Mutating a minibinder against a Desulfobulbales adenylyltransferase

The surface covered by this binder was a mix of loops and short helices, with aromatic side chains lying among charged ones. It belongs to a probable nicotinate-nucleotide adenylyltransferase from Desulfobulbales. All structures and binding effects here were computed, and none were measured.

Target sequence: MQNIGLLGGTFDPVHNGHLQLGEKVLEKFNLDKIVFIPAAHPPHKNGTVIVDVEHRLEMLRLAIGDMHRLELSRIEVSRDTASYTFDTIQQLSRDSGYRAHYHFIIGYDALSEIETWYRWKDLLSTTNFIVAVRSGFSLKQILQLLERNGFSPDKGNEERWIGEQNCNEVLFLAGEIVDISSTDIRFRIASDKTWSDLVPSAVADYINLHRLYRS

Starting binder, 91 residues: MLTDEQRAELIRLARDKVASLRRRQGPDSPFVIRAEELLARAENAGDEDAFKLAALKLSDEFADRYGRYGERRSEAARRFARAVERYIYGR

Backbone model:
Amino acid sequence: MQNIGLLGGTFDPVHNGHLQLGEKVLEKFNLDKIVFIPAAHPPHKNGTVIVDVEHRLEMLRLAIGDMHRLELSRIEVSRDTASYTFDTIQQLSRDSGYRAHYHFIIGYDALSEIETWYRWKDLLSTTNFIVAVRSGFSLKQILQLLERNGFSPDKGNEERWIGEQNCNEVLFLAGEIVDISSTDIRFRIASDKTWSDLVPSAVADYINLHRLYRS
Amino acid sequence: MLTDEQRAELIRLARDKVASLRRRQGPDSPFVIRAEELLARAENAGDEDAFKLAALKLSDEFADRYGRYGERRSEAARRFARAVERYIYGR
């Protein structure tokens, strides 16, 4: 039985913050691997610059390189239809023959809105979560959300909440998370500001070779 | 590059969407707090680059995120996104 972290996103482009988050999760929770899941059709098309999916996939492949505990899945890219988190995790579970425990890595702000997501009750009751928290923000609303959905704190471990019948868990990743964003990087490229040290060097070389994100 | 009128329109549209989020989720929602922080950055931006970055981050926050809704993006979010396309990206 493998313990796998799932990190979804547009990765437009992938950056050092994504890799550091993956590495922190691996180390903190002793996971076997992190699987990066790029979106085929990003959830927003208006108001942002989106490069072709093949560029995003190649940059992610270059960023992962030969790090054997980091992997890329094309599961959402290969679909003809919109991808919802519940459907993606269900398919991954079937494809692994139910031999993996998946931990969906999510920010605390996104988790606070999970009750608006497609099949959120099923998702919350059957999926493990790793919640990245920002210092200075109260977890009160998130803990109340977990309590009303059957979670209770693990005795002796404040960073772990356990679902009904011990079927799933929510883990909190405490500590400073590097504040790098793809939006900031795209803005810097378009504005001729320094950016290349915010991504792996192979990704920077790729962006330059293909002249991506330039106005 | 941005006129005062374009900047004011972007702020107005962002305020409309943030107000909608606040009504739906309440003032203590982490999502509302983040959106209000970004709006304040846009309102208080000291130069055009700071303003544009705040507006772009707001556009990201208003976008339908991976698995977030099951529904279409709201009209308020679409209006803001279109204004960002027109005024910041020149489209």
């Amino acid at each position: 039985m493998q313990n796998i972290g799932l990190l979804g996103g547009t990765f437009d482009p992938v950056h050092n913050g994504h890799l550091q988050l993956g590495e922190k999760v691996l180390e903190k929770f002793n996971l076997d691997k992190i699987v990066f899941i790029p979106a085929a059709h990003p959830p927003h098309k208006n108001g942002t610059v989106i490069v072709d999916v093949e560029h995003r996939l190649e940059m992610l492949r270059l960023a992962i390189g030969d790090m054997h505990r980091l992997e890329l899945s094309r599961i959402e890219v290969s679909r003809d239809t919109a991808s919802y988190t519940f459907d993606t995790i269900q398919q991954l579970s079937r494809d692994s023959g139910y031999r993996a425990h998946y931990h969906f890595i999510i920010g605390y702000d996104a988790l606070s809105e999970i009750e608006t997501w497609y099949r959120w009750k099923d998702l919350l009751s059957t999926t493990n979560f790793i919640v990245a928290v920002r210092s200075g923000f109260s977890l009160k609303q998130i803990l109340q959300l977990l309590e009303r959905n059957g979670f209770s704190p693990d005795k002796g471990n404040e960073e772990r909440w356990i679902g009904e019948q011990n079927c799933n868990e929510v883990l909190f990743l405490a500590g400073e998370i590097v504040d790098i964003s793809s939006t900031d990087i795209r803005f810097r490229i378009a504005s001729d500001k320094t950016w290349s040290d915010l991504v792996p060097s192979a990704v920077a070389d790729y962006i330059n070779l293909h002249r991506l994100y330039r106005s | 590059m941005l006129t005062d009128e374009q900047r004011a329109e972007l702020i107005r549209l962002a305020r409309d969407k943030v107000a909608s989020l606040r009504r739906r989720q309440g003032p203590d929602s982490p999502f509302v707090i983040r959106a209000e922080e970004l709006l304040a950055r846009a309102e208080n931006a000291g130069d055009e680059d700071a303003f544009k970055l705040a507006a772009l981050k707001l556009s990201d926050e208003f976008a339908d995120r991976y698995g977030r809704y099951g529904e279409r993006r709201s009209e308020a979010a679409r209006r803001f996104a279109r204004a960002v396309e027109r005024y910041i990206y020149g489209r």

All mutations were in the binder, and each variant was built on and compared with the current lead, initially the starting design.

With R65Q/Y66V, in helix 3, the modelled interface deteriorated. R65 had only grazed target P43, but Y66 had hydrogen-bonded to target E76 and packed against T85 and F104. Neither replacement held a steady contact. Valine lacks tyrosine's reach and hydroxyl, a plausible cause.

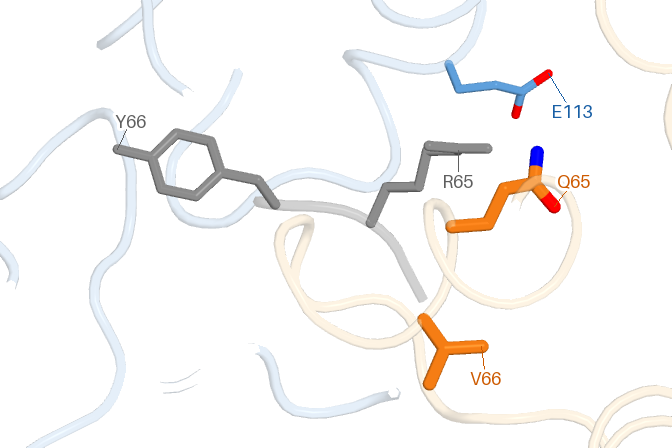
R65Q/Y66V near target E113, with the old binder laid onto the new pose (old side chains gray, new ones orange, target residues blue). In every panel, a dashed line is a polar contact in that particular model; the text counts only contacts that most of the models share.

D64F/E85L weakened the modelled interaction. In helix 3, F64 lost the aspartate's contact with target P43. In helix 4, L85 packed against target N46 and G47 but could not keep glutamate's hydrogen bond to the G47 backbone.

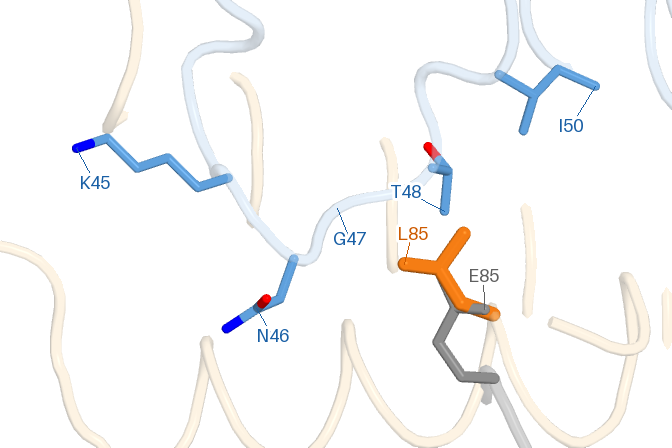
E85L beside target N46, G47 and T48.

The modelled interface deteriorated sharply with R65F/R68Y/Y69R/Y89R, and no reliable pose emerged. Previously, R68 had formed a salt bridge with target E113, Y69 a backbone hydrogen bond with target Y118, and Y89 a contact with target G47. No single mutation could be blamed.

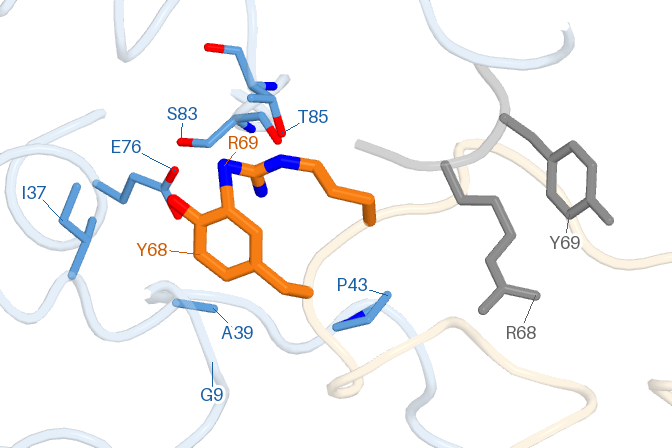
R68Y/Y69R laid onto the earlier pose, near target P43, E76 and T85.

E37Y/A63V gave a weaker modelled interaction. Y37, in helix 2, lost a faint contact with target R134, and V63 lost alanine's packing on target H44. Helix 4 also let go of target N46 and G47, so branched valine may have fitted poorly beside that loop.

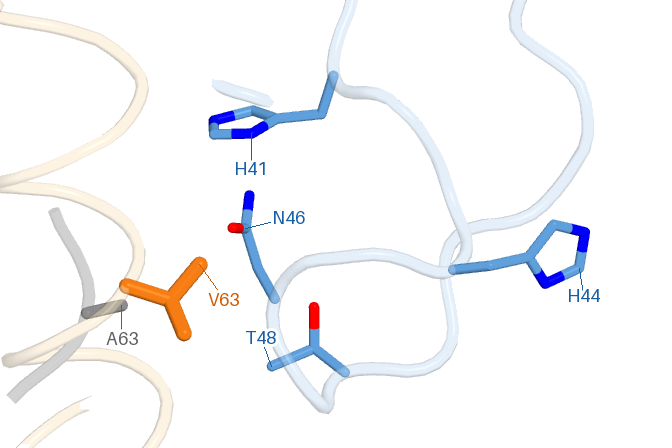
A63V near target H41, H44 and N46.

For D60F/G67L, both in helix 3, the modelled interaction was much weaker, with no dependable pose. Phenylalanine could not supply D60's hydrogen bond to target T183, and leucine added bulk where glycine had brushed target T85, W117 and Y118. Either may have mattered.

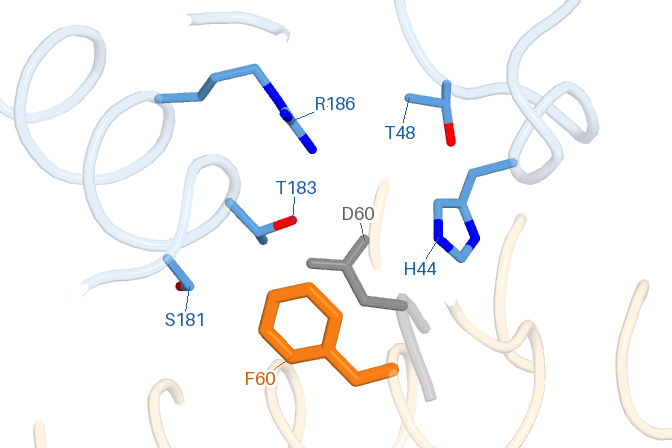
D60F near target S181, T183 and R186.

Q25R/G67Y/E71A/R91L improved the modelled interface and became the current lead. In helix 1, R25 turned glutamine's hydrogen bond with target E113 into a salt bridge. Y67 packed on target H41 and P43 and hydrogen-bonded to the H41 backbone. In the binder's loops, A71 grazed target T116 and L91 settled against target N46. These gains apparently outweighed helix 4's lost contacts with target G47.

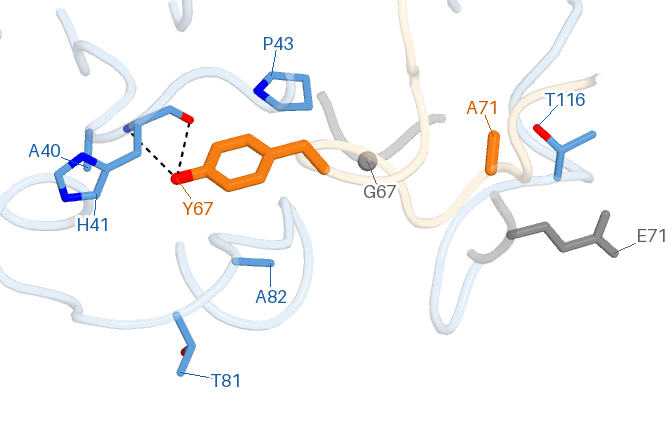
G67Y/E71A near target H41, P43 and T116, with the old binder laid onto the new pose.

F31Y/R72E left the modelled interface essentially unchanged and was not kept. Either ring at position 31, in helix 2, packed on target E113, and neither residue at loop position 72 made steady contact.

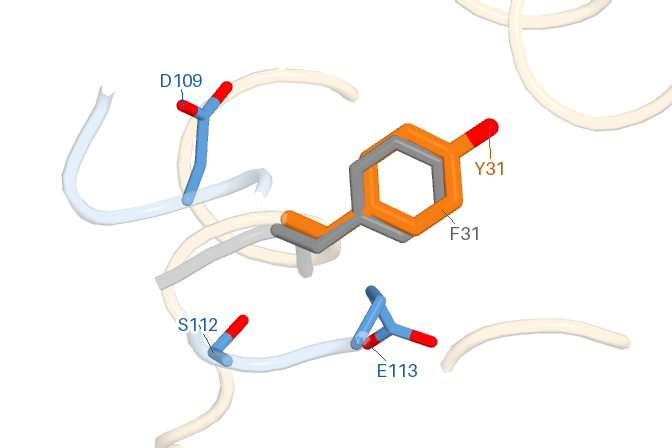
F31Y beside target D109, S112 and E113.

With D64E/Y67G, the modelled interaction stayed about as strong, and the lead stood. E64 lost a marginal contact with target P43, while G67 gave up the tyrosine's interactions with target H41 and P43. That suggested Y67 was not essential to the earlier gain, although new packing of binder P30 on target Q141 and binder A71 on target T116 may have compensated.

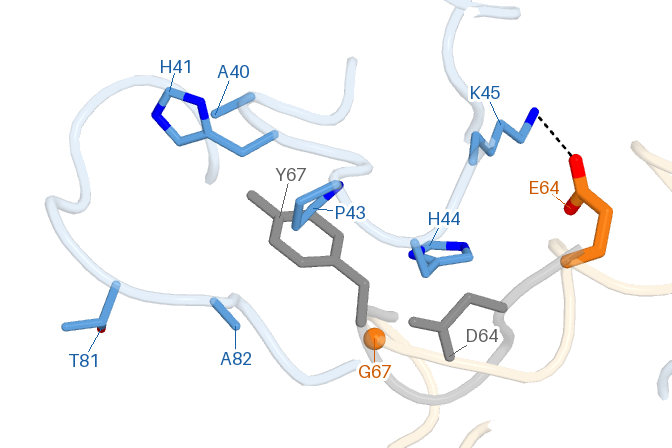
D64E/Y67G near target H41, P43 and H44.

The modelled interaction weakened with L56T/G70H. Position 56, in helix 3, stayed in light contact with target T183. H70 gained packing and a hydrogen bond with target Y84, but neighbouring binder Y69 lost its backbone bond to target Y118. Replacing the loop glycine may have disturbed that pairing.

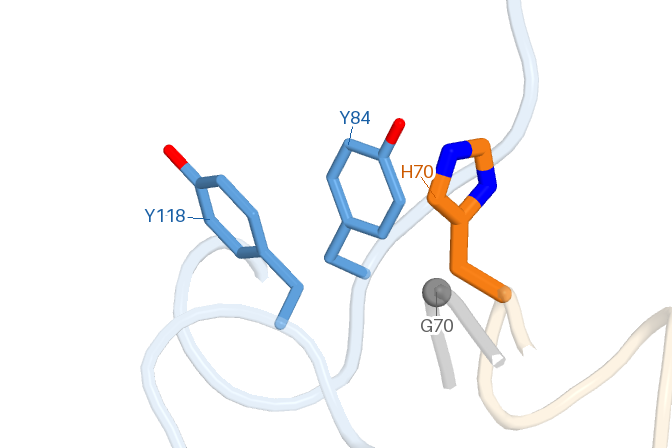
G70H beside target Y84 and Y118.

K52R/D60E made the modelled interface deteriorate. Both helix 3 positions kept their charge and their contacts, R52 packing on target F187 and E60 hydrogen-bonding to target T183. The contacts did not explain the decline.

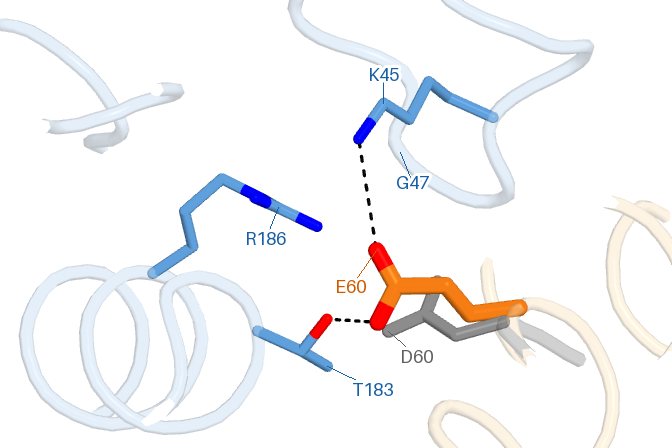
D60E near target K45, T183 and R186.

K57L/R65Q strengthened the modelled interaction and was carried forward. In helix 3, L57 packed on target T183 as lysine had. R65 had hardly reached target A110, whereas Q65 packed on target E113 and hydrogen-bonded to W117, a good use of a neutral amide. Binder Y69 also gained packing on target F104 and I106. Q65 had found no partner when paired with Y66V, so any benefit seemed to depend on context.

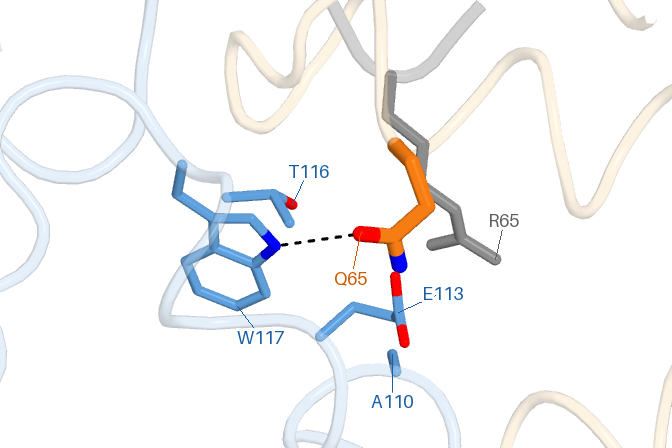
R65Q near target A110, E113 and W117.

R41A/Y89K caused a large deterioration of the modelled interface, leaving no trustworthy pose. R41, in helix 2, had made no steady target contact, while Y89 had packed on target T48. Losing that ring may have mattered, as may an effect of R41A on the binder's own fold.

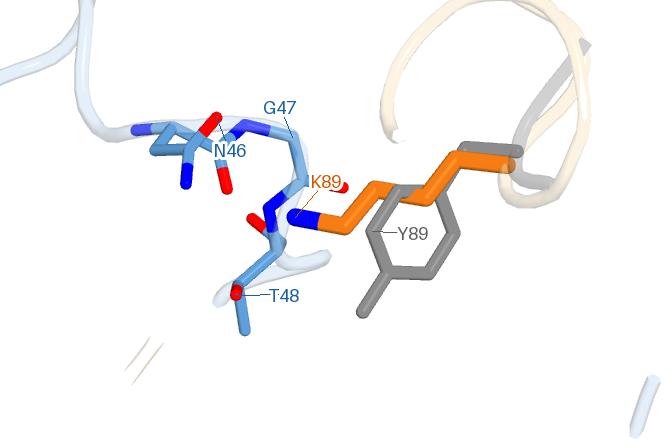
Y89K laid onto the earlier pose, beside target N46, G47 and T48.

With Y67W/R68Y/Y69F, the modelled interaction became far weaker. W67 spread from target P42 across H41 to H44, and Y68 packed on target A39 and P43 where arginine had made only light contacts. However, F69 lost target F104 and I106, keeping W117 and the Y118 backbone bond, and binder D60 lost a salt bridge to target R186. The new rings may have gained surface contact at the expense of deeper packing.

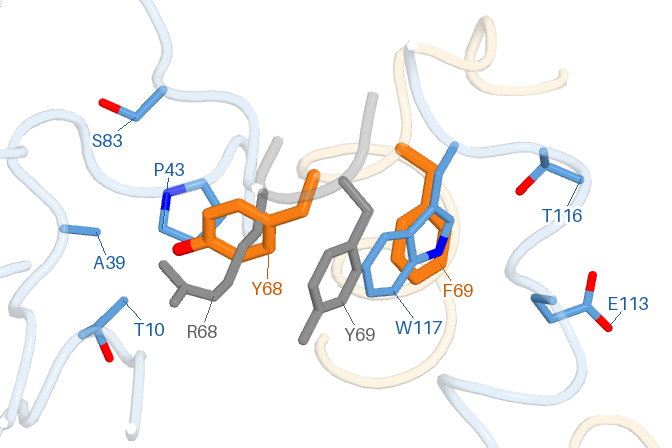
R68Y/Y69F near target A39, P43 and W117.

D49M/G70L also greatly weakened the modelled interaction, and the pose became uncertain. D49, in helix 3, had packed on target F187 and paired with K193, a salt bridge methionine cannot form. Leucine put bulk where G70 had lain close to target Y84 and Y118. Their effects could not be separated.

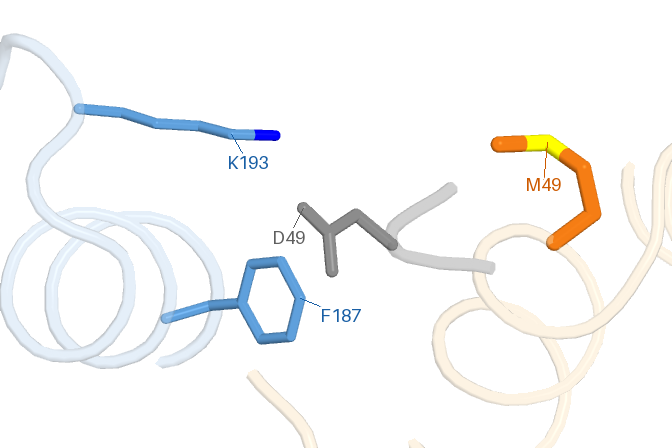
D49M laid onto the earlier pose, near target F187 and K193.

The modelled interface improved with F31Y/A35V, which became the current lead. Y31 kept phenylalanine's packing on target E113 and backbone bond to S112, and position 35 made no steady contact before or after. Nearby, binder E37 gained a salt bridge to target R134. Since F31Y had changed little alongside R72E, a subtle adjustment of helix 2 was one possible explanation.

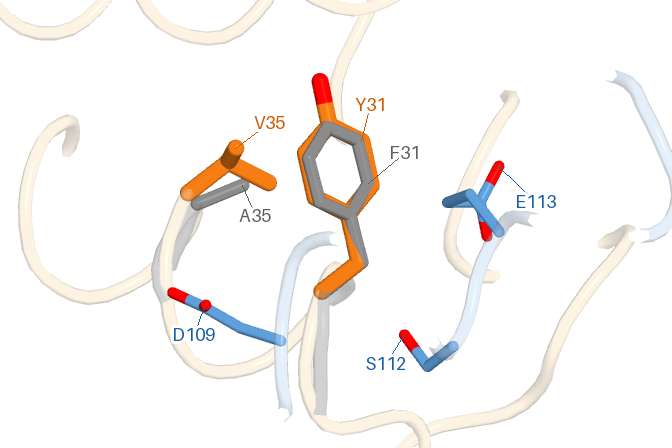
F31Y/A35V near target D109, S112 and E113.

S29H/Y66M/A81I gave a stronger modelled interaction and was kept. In the loop before helix 2, serine had only skimmed the target, whereas H29 packed on target S112 and E113 and hydrogen-bonded to the S112 backbone. I81, in helix 4, reached target H44, which alanine had not. M66 merely brushed target Y84, as Y66 had by then. The added reach at 29 and 81 plausibly helped, though neither was tested alone.

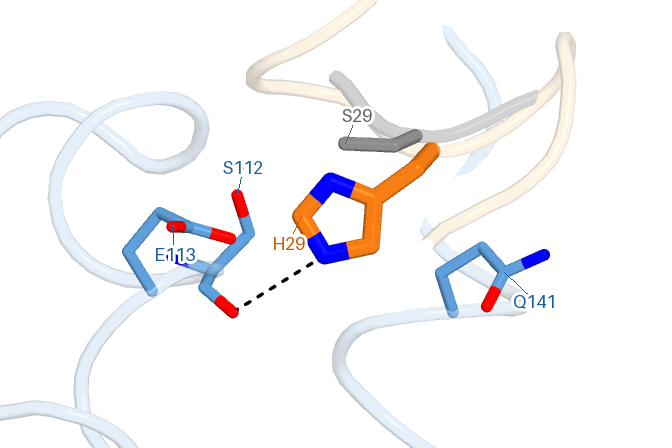
S29H beside target S112, E113 and Q141.

D49Y/Q65K/R68P/L91I made the modelled interface deteriorate severely, and the pose shifted. Y49 packed on target F187, S191 and K193 but lost the salt bridge. K65 traded hydrogen bonds with target A110 and W117 for a salt bridge to D109, and I91 lost target N46. By this stage R68 had a salt bridge to target E76 and backbone bonding with T85. Proline, which has no backbone NH and disrupts helices, kept neither, making it a likely contributor.

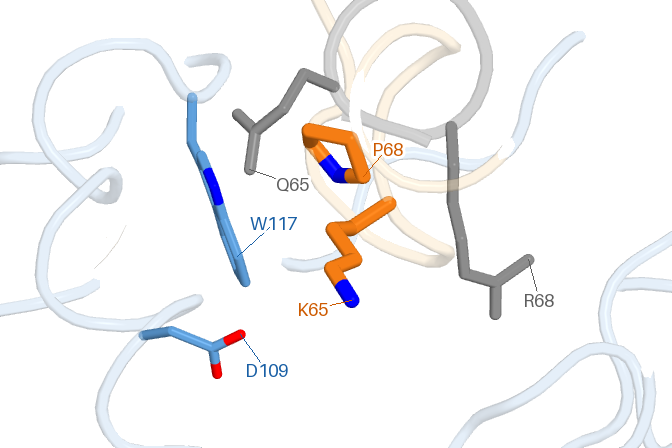
Q65K/R68P near target D109 and W117, with the old binder laid onto the new pose.

The best design was therefore the lead that added S29H/Y66M/A81I. It carried Q25R/S29H/F31Y/A35V/K57L/R65Q/Y66M/G67Y/E71A/A81I/R91L, and its confidently modelled interface was far improved over the start.

Final binder: MLTDEQRAELIRLARDKVASLRRRRGPDHPYVIRVEELLARAENAGDEDAFKLAALLLSDEFADQMYRYGARRSEAARRFIRAVERYIYGL

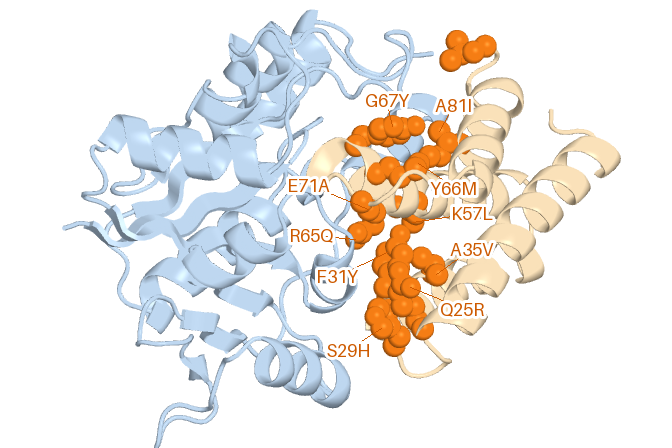
The final complex, with the target pale blue, the binder pale orange and side chains that differ from the start as orange spheres.

Because mutations came in groups, the preferences at single positions remain inferences. The predictions favored an interface centred on binder helix 3 and the following loop: Q65 hydrogen-bonding to target A110 and W117, R68 pairing with target E76 and T85, and Y69 packing on target F104, I106 and W117. They also favored glycine at 70, which shared the backbone pairing with target Y118. Earlier in that helix, they favored aspartate at 49 for target K193, aspartate at 60 for target K45 and T183, and leucines against T183.

Around target S112 and E113, the favored binder residues were a positive charge at 25, histidine at 29 and an aromatic ring at 31. Along the target loop from H44 to V49, they were a small side chain at 63 and hydrophobic or aromatic ones at 81, 89 and 91. Position 67 accepted glycine or tyrosine. The predictions argued against variants that replaced R68 or Y69, enlarged G70, removed the acid at 49 or 60, or put a positive charge at 89, even when they offered new contacts in return.